User: The target is the GxxExxY protein from a Gemmatimonadaceae bacterium.

Target sequence: MARAHQATWETDRTEGTPDADLTHRVIGCFLVAYRGVGFGYPEAFYSAALEILFRDAGIRARREHGMDVMFRGVSLGRFRLDYLIEDSLILELKAGHQMPPGSRAQLLTYLRMAKKRVGLLLFFGPSPEIERVSL

Starting minibinder: MELSPRRIAARVIRRFEREGQPELARYFRDFFENGGGFSSDEEADNFWKRYGVSEEDKRTLVRVFAEEVREATAEAAAQ

All structures and binding effects here are computed, not measured. What does Pro5Val/Leu61Gly do to the binder?

Model: Pro5 rests on target Val37 and Gly38, while Leu61 grazes target Phe45. The predicted effect is negative. No reliable pose emerges, so contacts cannot explain the loss.

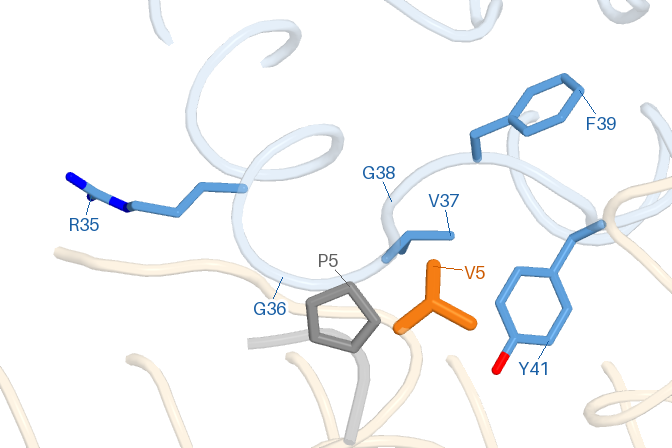
Pro5Val laid onto the earlier pose, with the old side chain gray, the new one orange, and target Arg35 to Phe39 and Tyr41 blue. Here and below, any dashes link polar atoms that lie close in one sampled model; the text follows the consensus of the predictions, so the two can differ.

User: What about Pro5Thr/Ile8Ala?

Model: Beside Pro5's contacts, Ile8 lies against target Gly36. Computed binding goes down. The pose is uncertain, but alanine may be too short to cover that glycine.

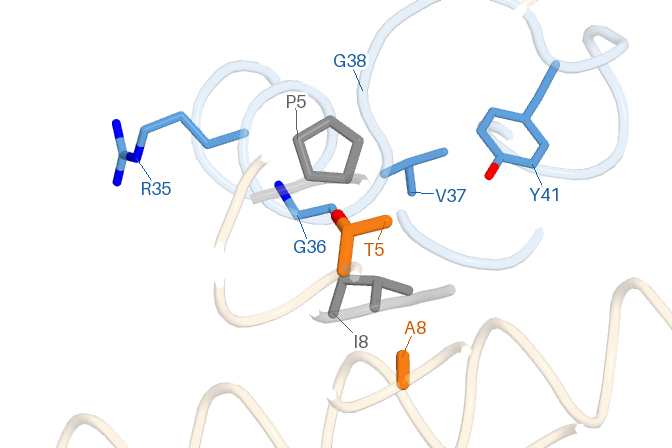
Pro5Thr/Ile8Ala beside target Arg35 to Gly38 and Tyr41.

User: And Ala9Leu/Phe28Tyr/Phe65Gln?

Model: Ala9 brushes target Tyr41. Both phenylalanines meet target Tyr41 and Phe45, and Phe65 also reaches Val37. The predicted loss is large, with no dependable pose. Polar glutamine may suit this hydrophobic patch poorly, though its effect is not isolated.

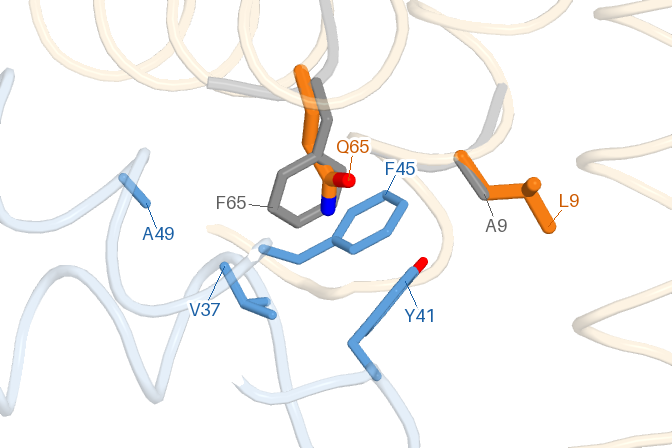
Ala9Leu/Phe65Gln laid onto the earlier pose, with target Val37, Tyr41, Phe45 and Ala49.

User: How does Pro5Asn/Trp48Leu fare?

Model: Pro5 sits on target Val37 and Gly38, and Trp48 on target Phe45. This variant is expected to be a weaker binder. Its placement is unclear, but leucine plausibly covers less of Phe45.

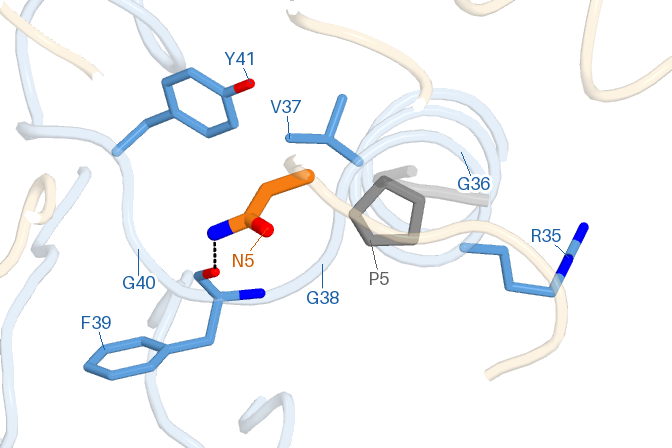
Pro5Asn with target Arg35 to Tyr41.

User: What happens with Ser4Thr/Pro5Ser?

Model: Ser4, just before that same proline, lightly touches target Arg35 and Gly36. Computed binding is about unchanged, so the starting design remains the template for further mutations. Thr4 behaves like Ser4, while Ser5 trades proline's packing for a backbone hydrogen bond with target Gly36, perhaps an even exchange.

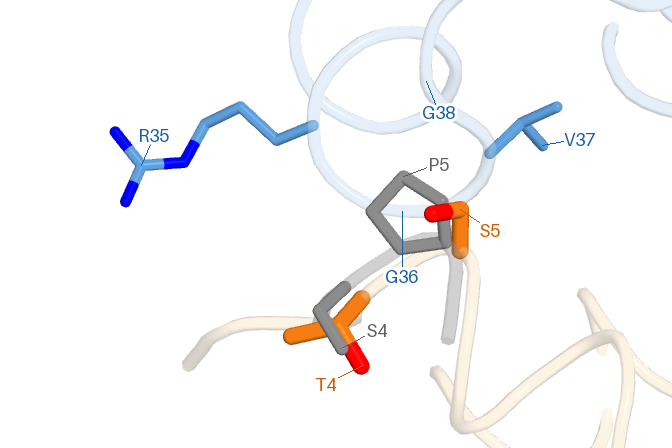
Ser4Thr/Pro5Ser near target Arg35 to Gly38.

User: And Asp41Tyr/Phe65Asp?

Model: Binder Asp41 hydrogen-bonds to the backbone of target Glu43, despite their like charges. Phe65 covers target Val37, Tyr41 and Phe45. The predicted effect is strongly negative. No trustworthy pose results, but burying a charge at position 65 is probably costly.

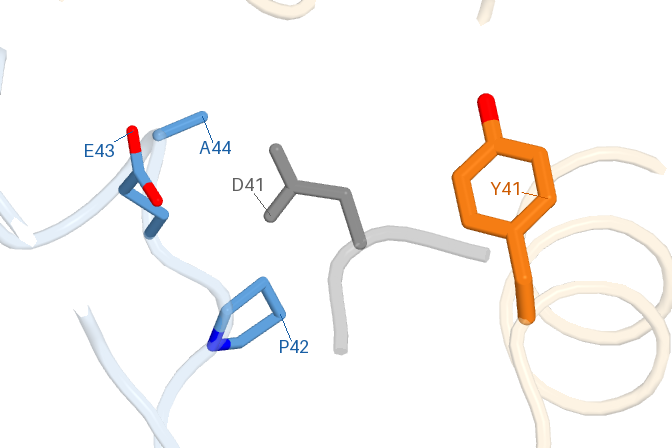
Asp41Tyr laid onto the earlier pose, with target Pro42, Glu43 and Ala44.

User: What does Gly35Ala/Thr73Leu do?

Model: Gly35 has no stable contact, and Thr73 skims target Val32 and Leu53. There is a predicted gain, and this becomes the template. Ala35 now meets target Gly40, and Leu73 target Leu53. Binder Phe31 also reaches target Phe45, and the backbone of binder Phe38 hydrogen-bonds to target His97. Added nonpolar contact at either mutated site may be responsible.

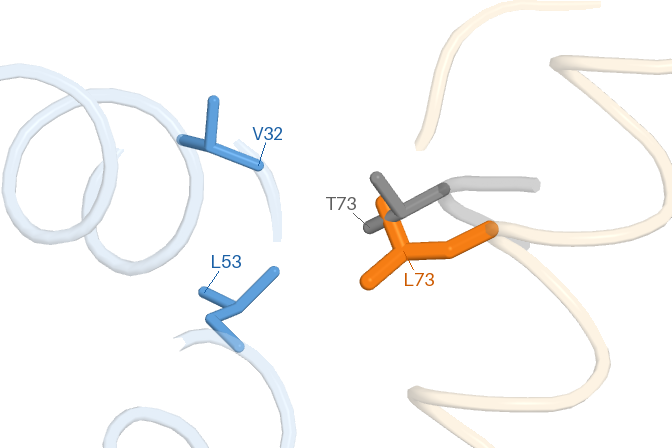
Thr73Leu with target Val32 and Leu53.

User: How about Glu2Tyr/Phe28Arg?

Model: Glu2 has no lasting partner, whereas Phe28 lies on target Tyr41 and Phe45. Computed binding falls. Tyr2 stays free, and Arg28 packs against and hydrogen-bonds to Tyr41 but leaves Phe45. Binder Leu61 picks up Phe45, yet the Ala35 contact and the hydrogen bonds to target His97 and Glu43 disappear. Losing the ring at 28 is the likelier cause.

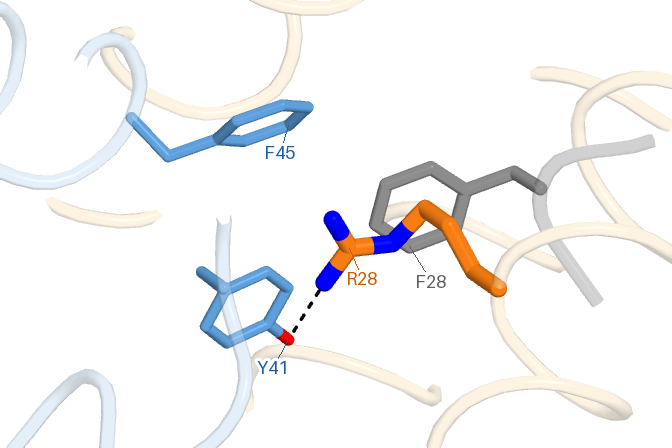
Phe28Arg beside target Tyr41 and Phe45.

User: And Ala9Glu/Gly37Thr/Phe65Tyr?

Model: Ala9 and Gly37 graze target Tyr41 and His97, respectively, and Phe65 occupies its hydrophobic patch. The variant is expected to be a much weaker binder, and it cannot be placed confidently. Even an added hydroxyl may be unwelcome at 65, though the other mutations could contribute.

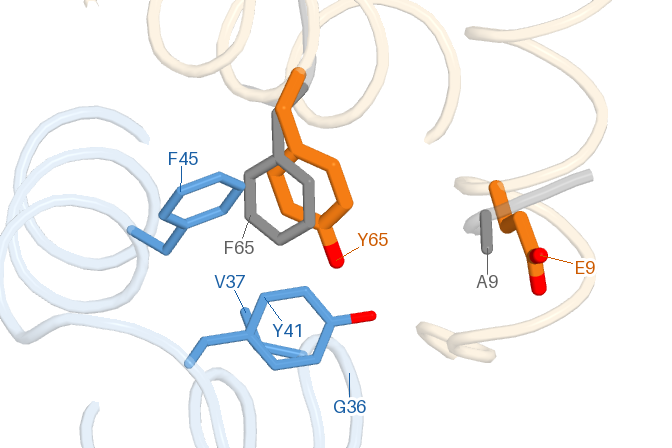
Ala9Glu/Phe65Tyr with target Gly36, Val37, Tyr41 and Phe45.

User: What comes of Pro5Ser/Val69Phe?

Model: Pro5 contacts target Val37 and Gly38, while Val69 hardly reaches Val37. Computed binding goes up sharply, making this the template. Phe69 spans target Gly36, Ala49 and Leu53, and Ser5 bonds backbone to backbone with Gly36 while touching Val37. Binder Ala35 gains target Tyr41, and binder Ala66 loses target Ile52. Since Pro5Ser appears in an earlier neutral trial, the larger ring filling spare room probably matters most.

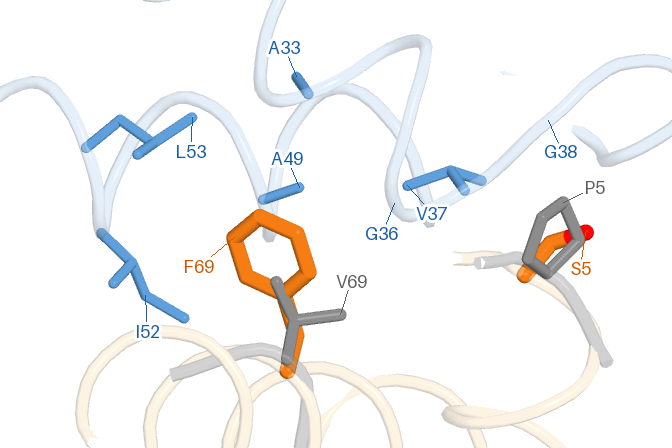
Pro5Ser/Val69Phe with target residues including Gly36, Val37, Ala49 and Leu53.

User: What about Ser5His/Phe28Leu/Trp48Leu?

Model: On the target, Ser5 engages Gly36 and Val37, Phe28 touches Tyr41 and Phe45, and Trp48 touches Pro42 and Phe45. The result is a predicted loss. His5 adds packing and a hydrogen bond with Tyr41, but neither leucine holds a contact, and binder Phe31 leaves Tyr41. Leucine seems to lack the aromatics' reach.

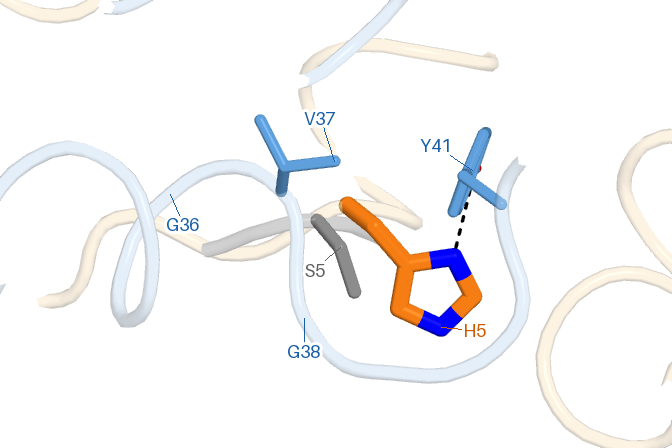
Ser5His near target Gly36, Val37, Gly38 and Tyr41.

User: And Trp48Met/Phe69Tyr/Leu73Gln?

Model: Trp48 covers target Pro42 and Phe45, Phe69 covers target Gly36, Ala49 and Leu53, and Leu73 shares Leu53. Computed binding drops steeply. Met48 and Gln73 make only glancing contacts, and Tyr69 swaps Leu53 for target Val37. Thinner hydrophobic cover on Phe45 and Leu53 is a likely reason.

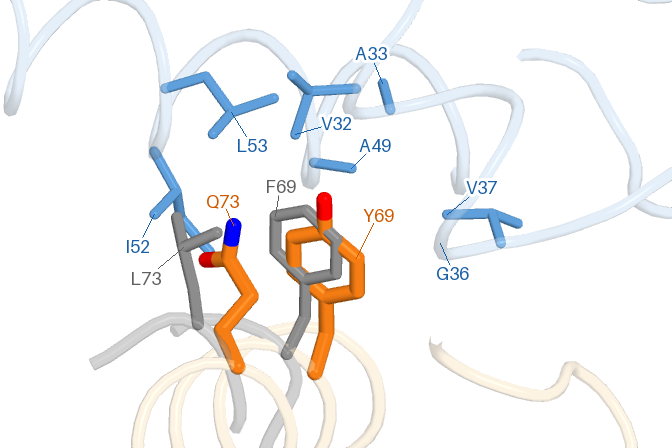
Phe69Tyr/Leu73Gln with target residues including Val32, Val37, Ala49 and Leu53.

User: How does Phe32Arg/Ser39Thr do?

Model: Phe32 leans on target Tyr41, and Ser39 brushes target His97. The predicted effect is roughly neutral, so the template stays. Arg32 hydrogen-bonds to Tyr41 and Thr39 packs against His97, but binder Ala35 and Phe65 lose Tyr41. These changes may cancel.

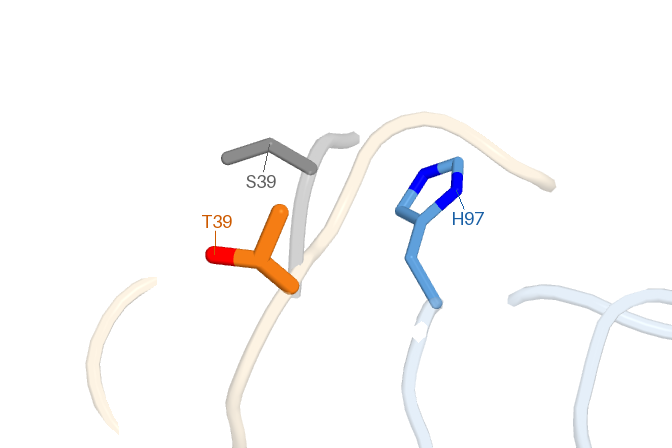
Ser39Thr beside target His97.

User: What about Asp45Leu/Arg70Ile?

Model: Asp45 makes no persistent contact, and Arg70 lies on target Ile52, near the like-charged target Arg55. A large predicted loss follows. Leu45 remains unengaged and Ile70 touches target Ile52 and Leu53, while binder Ser5, Ala35 and Leu73 each lose a contact. This does not clearly explain the size of the drop, though losing two charged residues may matter.

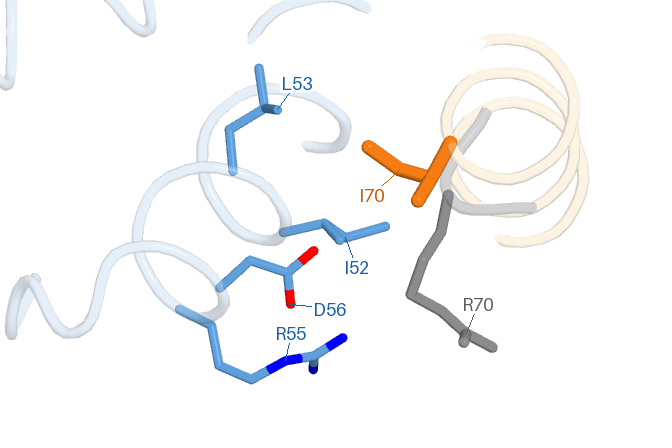
Arg70Ile with target Ile52, Leu53, Arg55 and Asp56.

User: And Ile8Val/Ser39Ala/Ala77Arg?

Model: Ile8 rests on target Gly36, Ser39 grazes target His97, and Ala77 has no steady partner. This is expected to be a stronger binder and becomes the template. Val8 and Ala39 keep the old contacts, while Arg77 forms a salt bridge with target Asp56. Binder Ser5 gains a backbone hydrogen bond with target Arg35 and Phe69 reaches target Ala33, though Leu73 leaves target Leu53. The charge pair is a plausible cause, but no variant isolates it.

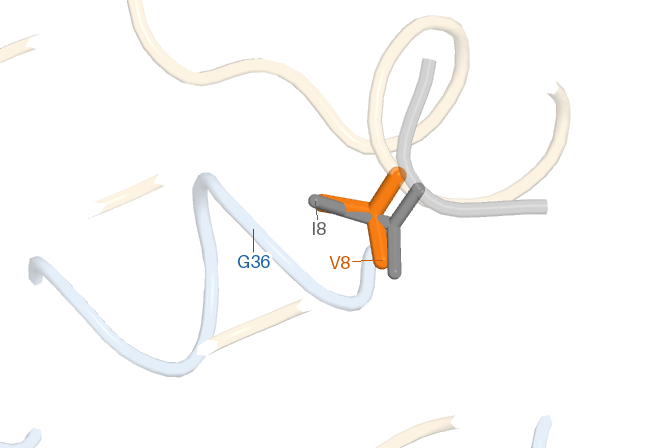
Ile8Val next to target Gly36.

User: What does Ala35Ser/Val62Ala do?

Model: Ala35 touches target Gly40, and Val62 sits on target Ala44 and Phe45. The predicted effect is strongly negative. Ser35 retains Gly40, but Ala62 loses both partners and binder Trp48 leaves Phe45. The shorter side chain probably opens a gap there.

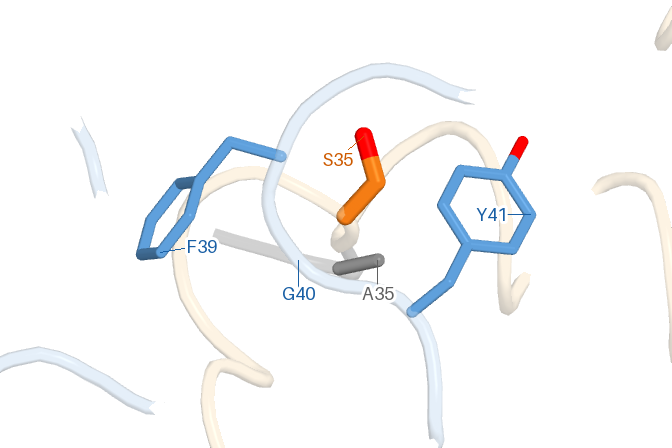
Ala35Ser with target Phe39, Gly40 and Tyr41.

User: And Leu3Tyr/Phe28Ile?

Model: Leu3 lies along target Arg35 and Gly36, and Phe28 against target Tyr41. Computed binding goes far down. Tyr3 keeps that packing, adds target Val32 and hydrogen-bonds to the Val32 and Gly36 backbones, but Ile28 loses hold of the target. The new bonds apparently cannot make up for the ring at 28.

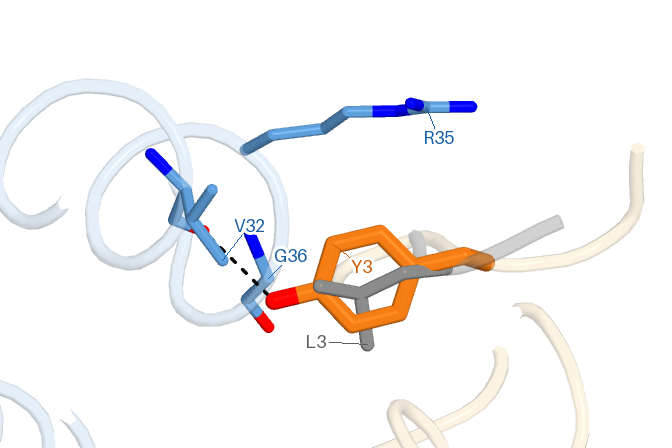
Leu3Tyr beside target Val32, Arg35 and Gly36.

User: Which design comes out best, and what does this target want?

Model: The best carries Pro5Ser/Ile8Val/Gly35Ala/Ser39Ala/Val69Phe/Thr73Leu/Ala77Arg. It has a confidently modelled interface and is expected to be a much stronger binder than the start.

Final sequence: MELSSRRVAARVIRRFEREGQPELARYFRDFFENAGGFASDEEADNFWKRYGVSEEDKRTLVRVFAEEFREALAEARAQ

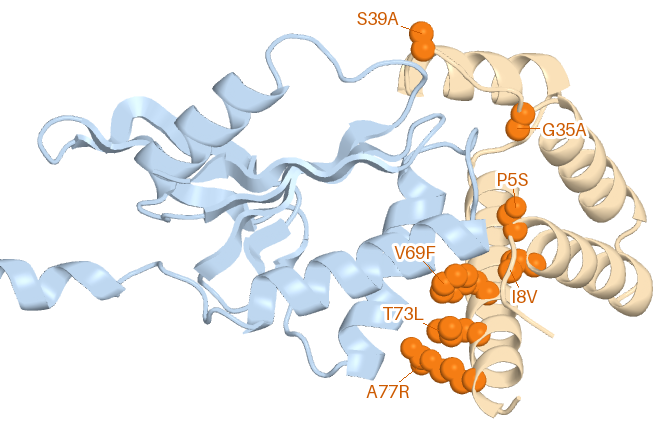
The whole final complex, with the target pale blue, the binder pale orange and side chains that differ from the start as orange spheres.

The predictions favor a hydrophobic cover over target Val37, Tyr41, Pro42 and Phe45, built from binder aromatics Phe28, Phe31, Trp48 and Phe65, together with Val62. They also favor a large nonpolar ring at binder position 69, reaching target Ala33, Gly36, Ala49 and Leu53.

Around this core, binder Leu3, Ser5 and Val8 follow target Arg35 to Val37 through packing and a backbone hydrogen bond, and the small binder Ala35 fits against target Gly40. Positive side chains at binder positions 70 and 77 pair with target Asp56.

The predictions argue against smaller or more polar replacements for the aromatics at 28, 48, 65 and 69, against shortening Val62, and against trading core packing for peripheral hydrogen bonds. Because every trial combines mutations, these preferences at single positions remain inferences.